# Single substitutions in a nanobody against a Pseudomonas nucleotidyltransferase domain protein

The starting design is a 119-residue nanobody (VHH) that uses all three CDRs and part of its framework to sit against a polymerase beta nucleotidyltransferase domain-containing protein from Pseudomonas.

Target sequence: MKKLDITIIKNAQRETAKLEFDRATSTLSIAFADGTQKTYSDIDIYVCFGLLRRDFNEVTFLCKGSKVNVYPSAMASQMSSGLVAYEVTMGEPDAKLVRIFDYEENNLTNDINEQIVYRNKWAESLQSH

Starting design: QVQLVESGGGMVQPGGSLRLSCAASGFSLSPYYMSWVRRAPGKGPEWVSYINPDGDIALYADSVKGRFTISRDNAKNTLYLQMNSLKPEDTALYYCARTRPFNETDLYWGQGTQVTVSS

The predicted pose of the binder on its target:
């Protein structure tokens, strides 16, 4: 069981949300300042975070894992339970490994399908070169 | 010719330590993500540890976390795995592998070095 704080924007205000996660069970819990709590279990923590973002679509999660261009490979998912993922750039075969709960303000989405689409477009961009 | 050569394996008692080395030739390690993968008797490959090019992010399987340390010396073109507090479950053939983001079928593997942990 690991605990950490993240920064979110809710009702146009920055506040702290508390995360707890367990790699062994691929479980992610969040507690908001208003006492609301939710727990997710899935194949890894990255997918759990995707389910969380979908449920709280009105909240902005200021995390690198929320970036449109951040997605884990199968190895990153297996090795880190999705806590580490790759940040990709269109047309660039190299990618930067990032921690999904590290702070980020830019290029965010609450829709994991948008991240999947971006990853697929990135892969296609390498083939045309 | 690209080549990865693992060494440092052997037989050790439970609780013992070993340090594995992986020497690369024919290419520079510097731009590559590198990993250690192991294959226990009768099992498929299991990712053990993974390190980014700069060496500042390292990942471990839960079964080895806190006991194993991956490191790299890009100047010596060598990858290392320090294995402490070894258990019989760590008995396996250990491979050094060159990995690229999202291109996991393009892994390049060495021949492996055997680690045997028994009383």
């Amino acid at each position: 069981m690991k605990k950490l704080d993240i920064t979110i924007i809710k009702n146009a205000q920055r506040e702290t949300a508390k995360l707890e996660f367990d790699r062994a069970t691929s479980t992610l819990s969040i507690a908001f300042a208003d006492g609301t709590q939710k727990t997710y279990s899935d194949i890894d923590i990255y997918v759990c975070f995707g389910l969380l973002r979908r449920d709280f679509n009105e909240v902005t999660f200021l995390c690198k894992g929320s970036k449109v261009n951040v997605y884990p490979s199968a190895m990153a998912s297996q090795m880190s339970s999705g806590l580490v993922a790759y940040e990709v750039t269109m047309g660039e075969p190299d990618a930067k490994l990032v921690r999904i709960f590290d702070y980020e303000e830019n290029n965010l989405t609450n829709d994991i399908n948008e991240q999947i689409v971006y990853r697929n477009k990135w892969a296609e961009s390498l083939q045309s070169h | 010719q690209v080549q990865l050569v693992e060494s440092g394996g052997g037989m050790v008692q439970p609780g013992g330590s070993l340090r594995l080395s992986c020497a690369a030739s024919g290419f520079s390690l510097s731009p590559y993500y590198m990993s250690w993968v192991r294959r226990a008797p009768g099992k498929g490959p299991e990712w053990v540890s993974y390190i980014n090019p700069d060496g500042d992010i390292a990942l471990y399987a839960d079964s080895v976390k806190g006991r194993f340390t991956i490191s790299r010396d890009n100047a010596k073109n060598t990858l290392y795995l320090q294995m402490n507090s070894l258990k019989p479950e760590d008995t396996a053939l250990y491979y050094c592998a060159r990995t690229r983001p999202f291109n996991e079928t393009d892994l390049y593997w060495g021949q492996g070095t055997q680690v045997t942990v028994s009383s």

Numbering is sequential along each chain and follows no antibody scheme. Binder Y33 and Y50 lie against target Y86 and L97, while framework residues W47 and L59 cover the area around target M75 and M79. CDR3 reaches target S73, W122 and their neighbors. All structures and effects on binding are computed, and none has been tested experimentally. Each variant is compared with the reference, the best design up to that point.

Variant 1. The substitution is E to Y at position 104 in CDR3, where the glutamate hydrogen bonds to target S73 and rests against M75. It is predicted to hurt binding. The variant cannot be placed reliably on the target, possibly because an aromatic ring is a poor substitute for the carboxylate.

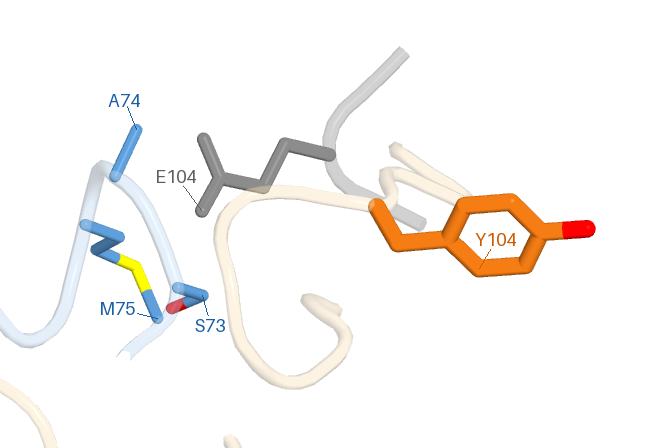
E to Y at position 104, laid onto the earlier pose, with the old side chain gray, the new one orange and target S73, A74 and M75 blue. In every panel, a dashed line is a polar contact in that particular model; only those that persist from model to model count as bonds in the text.

Variant 2. E to L at position 104 replaces the same partner of target S73 and M75. The model estimates that it diminishes binding. No dependable pose emerges; leucine could suit a neighboring methionine, but its side chain cannot hydrogen bond to a serine.

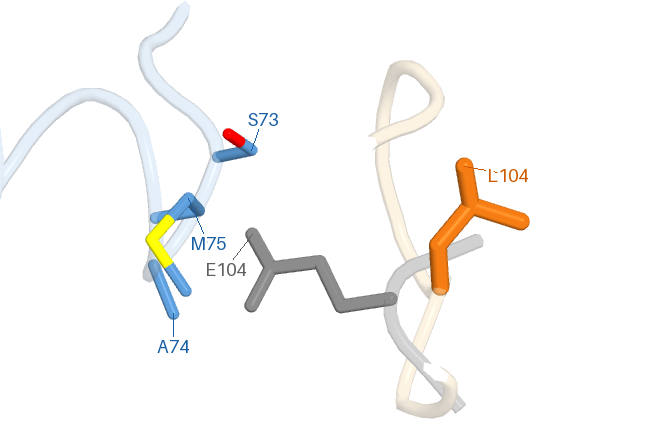
E to L at position 104, beside target S73, A74 and M75.

Variant 3. P to W at position 101 alters a CDR3 residue that touches target Y86 and A95. The predicted result is a poorer binder than the reference. Its placement is uncertain, and the indole may be too bulky or the loop may need proline's rigidity.

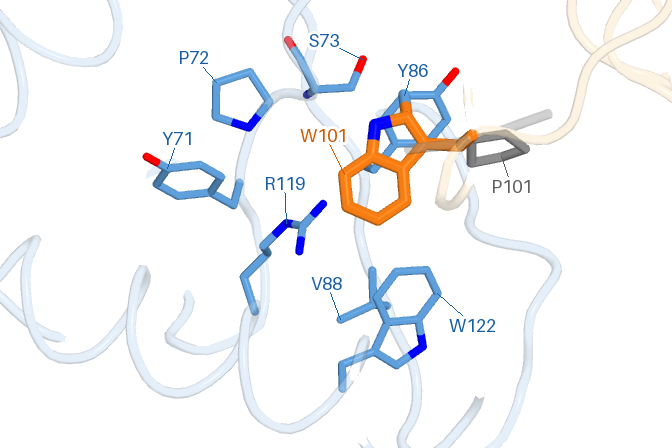
P to W at position 101, with target residues including Y71, Y86 and W122.

Variant 4. F to L at position 102 replaces a CDR3 ring seated among target Y71, P72, S73, Y86, R119 and W122. In the calculation, this hurts binding. No trustworthy complex results, plausibly because leucine is too small to fill this partly aromatic pocket.

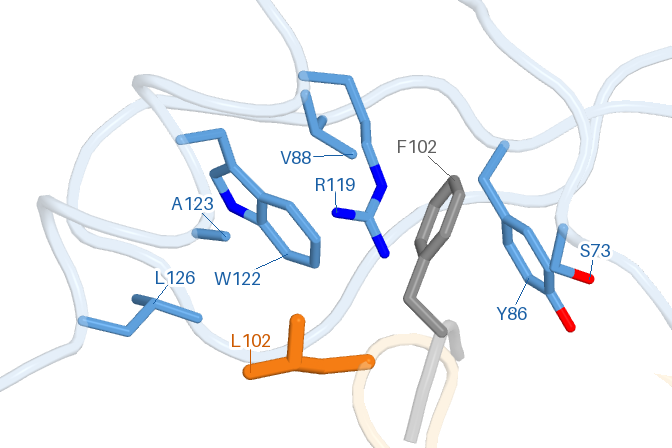
F to L at position 102, with target residues including Y86, R119 and W122.

Variant 5. D to I at position 106 changes a CDR3 residue with no stable target contact. The model estimates that it boosts binding, and the variant becomes the reference. The isoleucine also stays off the target, but binder I57 now reaches target R99, and binder F102 gains a backbone hydrogen bond to target Y86. The effect is probably indirect, perhaps through loop shape.

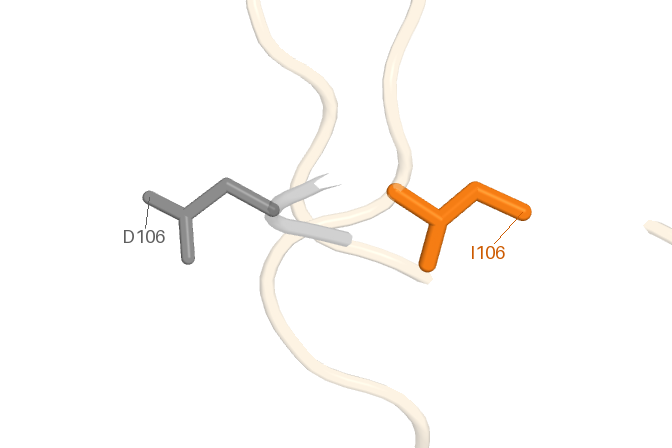
D to I at position 106, with the old binder laid onto the new pose and no target residue close enough to draw.

Variant 6. Y to W at position 33 replaces the CDR1 tyrosine that lies against target Y86 and L97 and hydrogen bonds to the backbone of A95 and L97. This is predicted to leave a far poorer binder. The pose becomes unreliable, suggesting that the site needs tyrosine's hydroxyl, its smaller ring, or both.

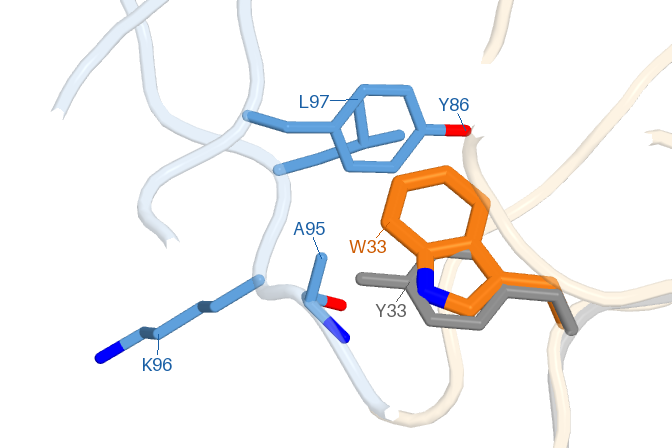
Y to W at position 33, laid onto the earlier pose beside target Y86, A95, K96 and L97.

Variant 7. N to S at position 52 shortens a CDR2 residue that only grazes target L97. The substitution helps predicted binding and joins I106 in the reference. The serine makes no lasting contact, but binder D56 gains a salt bridge to target R99, so the smaller side chain may let CDR2 settle differently.

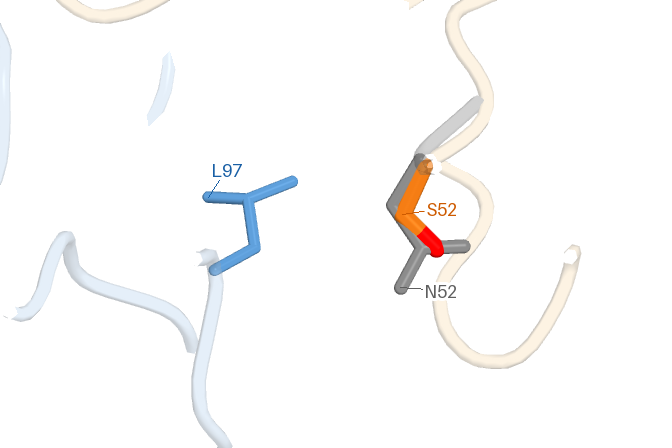
N to S at position 52, near target L97.

Variant 8. E to L at position 104 is repeated in the updated reference, where the glutamate hydrogen bonds to target Y86 as well as S73 and still touches M75. Estimated binding is greatly diminished. The model again finds no convincing pose, consistent with a need for those polar contacts.

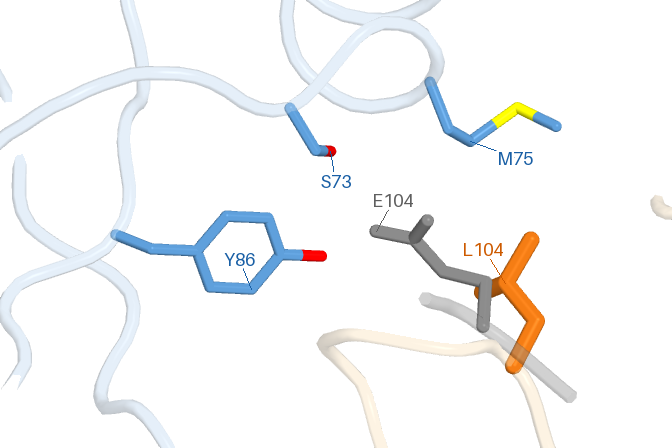
E to L at position 104, beside target S73, M75 and Y86.

Variant 9. P to A at position 101 replaces a proline now resting on target Y86 and D94. Against the reference, the variant is expected to be a much poorer binder. Alanine only brushes target Y86 and A95. Since larger and smaller residues both lose ground, proline's particular shape or backbone constraint probably matters.

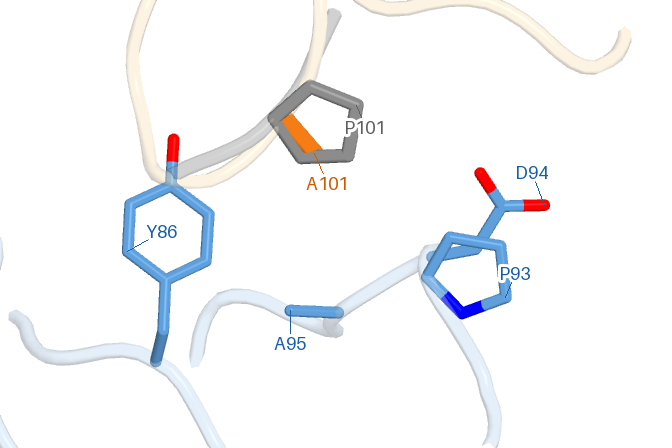
P to A at position 101, with target Y86, P93, D94 and A95.

Variant 10. Y to S at position 50 removes a CDR2 ring that contacts target M75 and L97 and hydrogen bonds to Y86. Computed binding suffers badly. No well-defined complex is obtained, and serine, despite its hydroxyl, is likely too short to reach these partners.

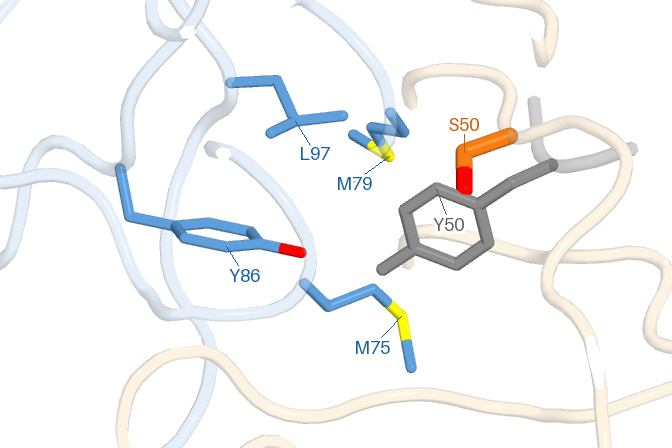
Y to S at position 50, with target M75, M79, Y86 and L97.

Variant 11. E to V at position 104 puts a short, branched side chain where glutamate meets target S73, Y86 and M75. The model estimates a sharp drop in binding. The binder's position is unresolved, presumably because valine cannot supply glutamate's hydrogen bonds.

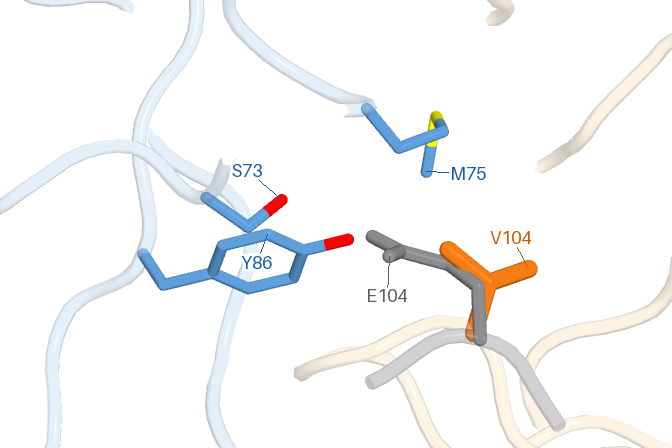
E to V at position 104, beside target S73, M75 and Y86.

Variant 12. D to G at position 56 alters a CDR2 residue that holds target R99 through a salt bridge and a backbone hydrogen bond. The prediction is a poorer binder. The backbone bond survives but the salt bridge does not, which suggests that the charge pair contributes.

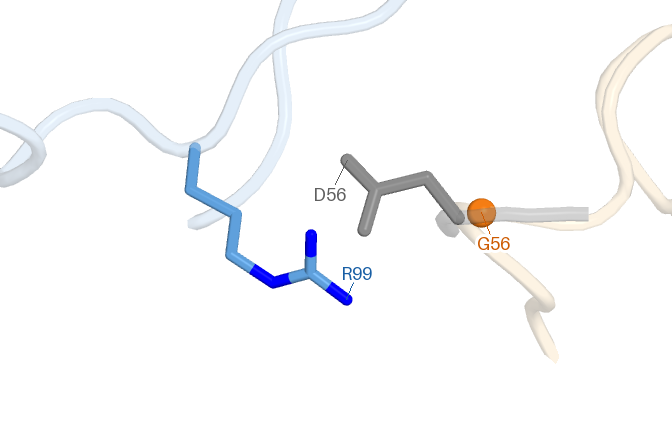
D to G at position 56, next to target R99.

Variant 13. E to I at position 104 again replaces the glutamate that engages target S73, Y86 and M75. This severely hurts modeled binding. No credible pose is found, and the extra carbon relative to valine apparently does not make up for the missing carboxylate.

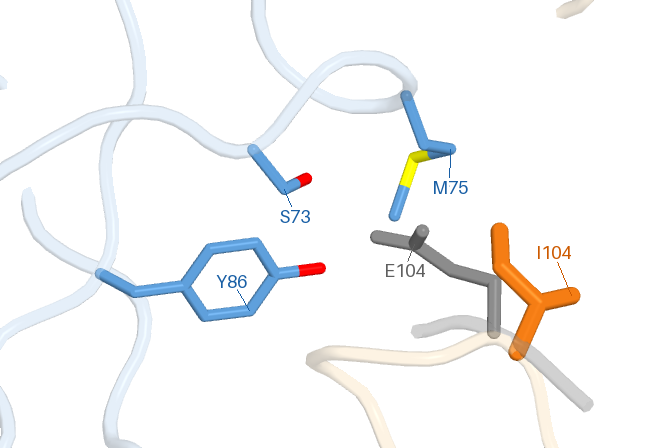
E to I at position 104, beside target S73, M75 and Y86.

Variant 14. I to L at position 106 exchanges a residue without steady target contact for its isomer. The model estimates that binding is strongly diminished. Leucine likewise stays off the target. Binder Y50, L59 and P101 gain contacts with target M79, S80 and A95, respectively, while binder E104 loses its hydrogen bond to target Y86. That loss may contribute, and hydrophobicity alone does not seem to explain isoleucine's advantage.

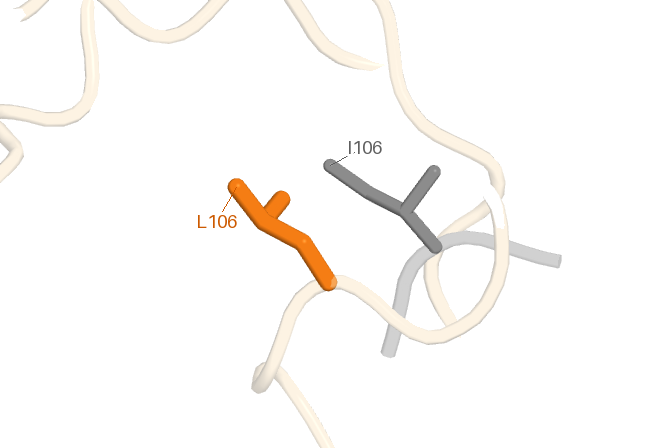
I to L at position 106, with no target residue close enough to draw.

Variant 15. D to Y at position 56 puts an aromatic ring in place of the aspartate paired with target R99. It is predicted to leave a far poorer binder. As with glycine, only the backbone hydrogen bond remains. The lost charge probably accounts for part of the drop, but the contacts do not explain why tyrosine costs more.

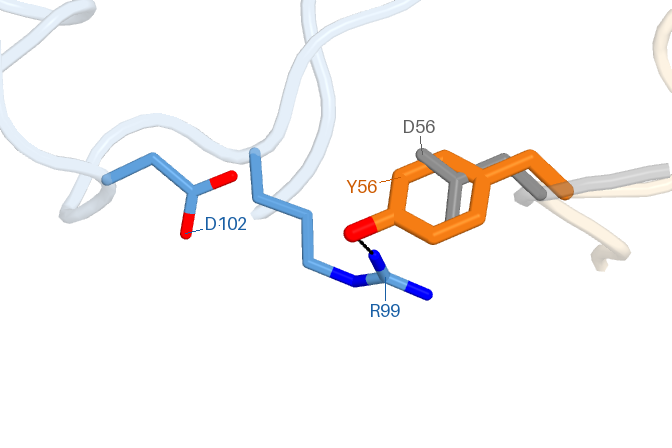
D to Y at position 56, with target R99 and target D102.

Variant 16. F to M at position 102 replaces the ring in the pocket around target Y71, Y86 and W122, where it now also touches V88. Predicted binding is hurt. Methionine keeps contact with target Y71, S73, Y86 and W122 but loses P72, V88, R119 and the backbone hydrogen bond to Y86. Together with the leucine result, this suggests that the pocket prefers a broad, flat side chain.

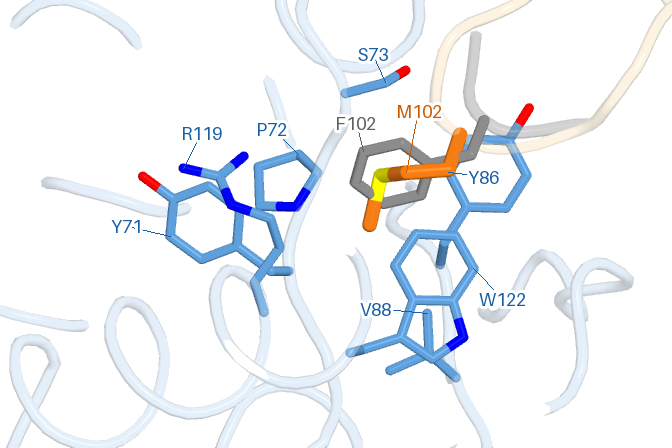
F to M at position 102, among target Y71, P72, S73, Y86, V88, R119 and W122.

Variant 17. L to E at position 107 introduces a charge at a CDR3 site with no persistent target contact. The model estimates a large boost to binding, and the substitution is kept. The glutamate does not engage the target either, and the only gain is between binder P101 and target A95. The contacts do not explain an effect of this size.

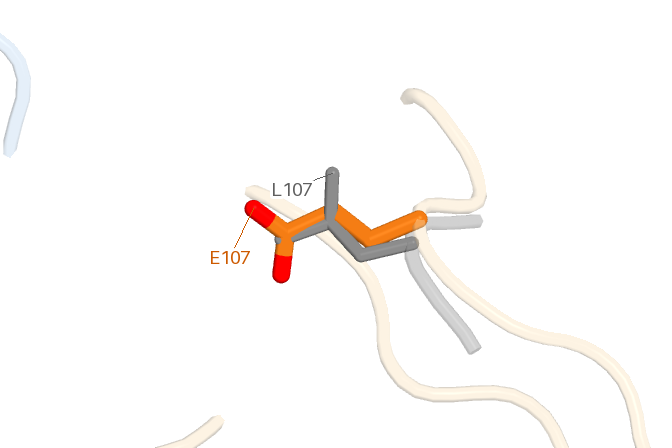
L to E at position 107, with no target residue close enough to draw.

The best design overall is variant 17, which carries N to S at position 52, D to I at position 106 and L to E at position 107. It is predicted to bind far better than the starting design, and its interface is modeled with confidence.

Final design: QVQLVESGGGMVQPGGSLRLSCAASGFSLSPYYMSWVRRAPGKGPEWVSYISPDGDIALYADSVKGRFTISRDNAKNTLYLQMNSLKPEDTALYYCARTRPFNETIEYWGQGTQVTVSS

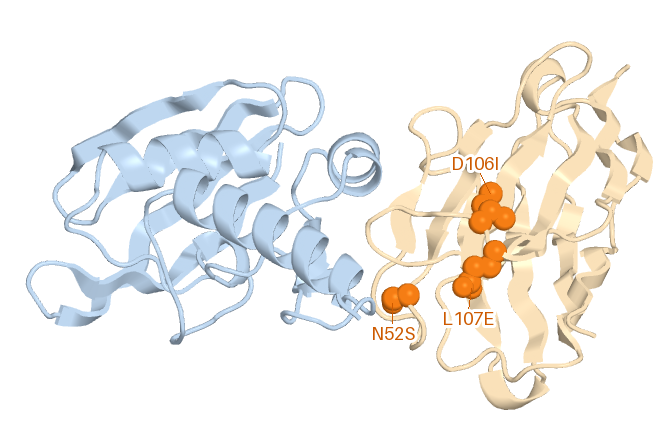
The final complex, with the target pale blue, the binder pale orange and the side chains that differ from the start as orange spheres.

The predictions favor a binder that surrounds target Y86. Tyrosines at binder positions 33 and 50 combine ring packing against target Y86 and L97 with hydrogen bonds. CDR3 does best with proline at 101, phenylalanine at 102 in the pocket lined by target Y71 and W122, and glutamate at 104 to accept hydrogen bonds from target S73 and Y86. Aspartate at binder position 56 complements target R99. Binder W47, I57 and L59 add nonpolar contacts around target M75, M79 and V84, although no variant tests them.

Away from direct contact, the predictions favor serine at binder position 52, isoleucine at 106 and glutamate at 107, possibly because they help arrange the contacting loops. They disfavor hydrophobic or aromatic replacements at 104, loss of the charge at 56, loss of the ring at 50 or 102, tryptophan at 33, a larger or smaller residue at 101, and even the conservative change to leucine at 106.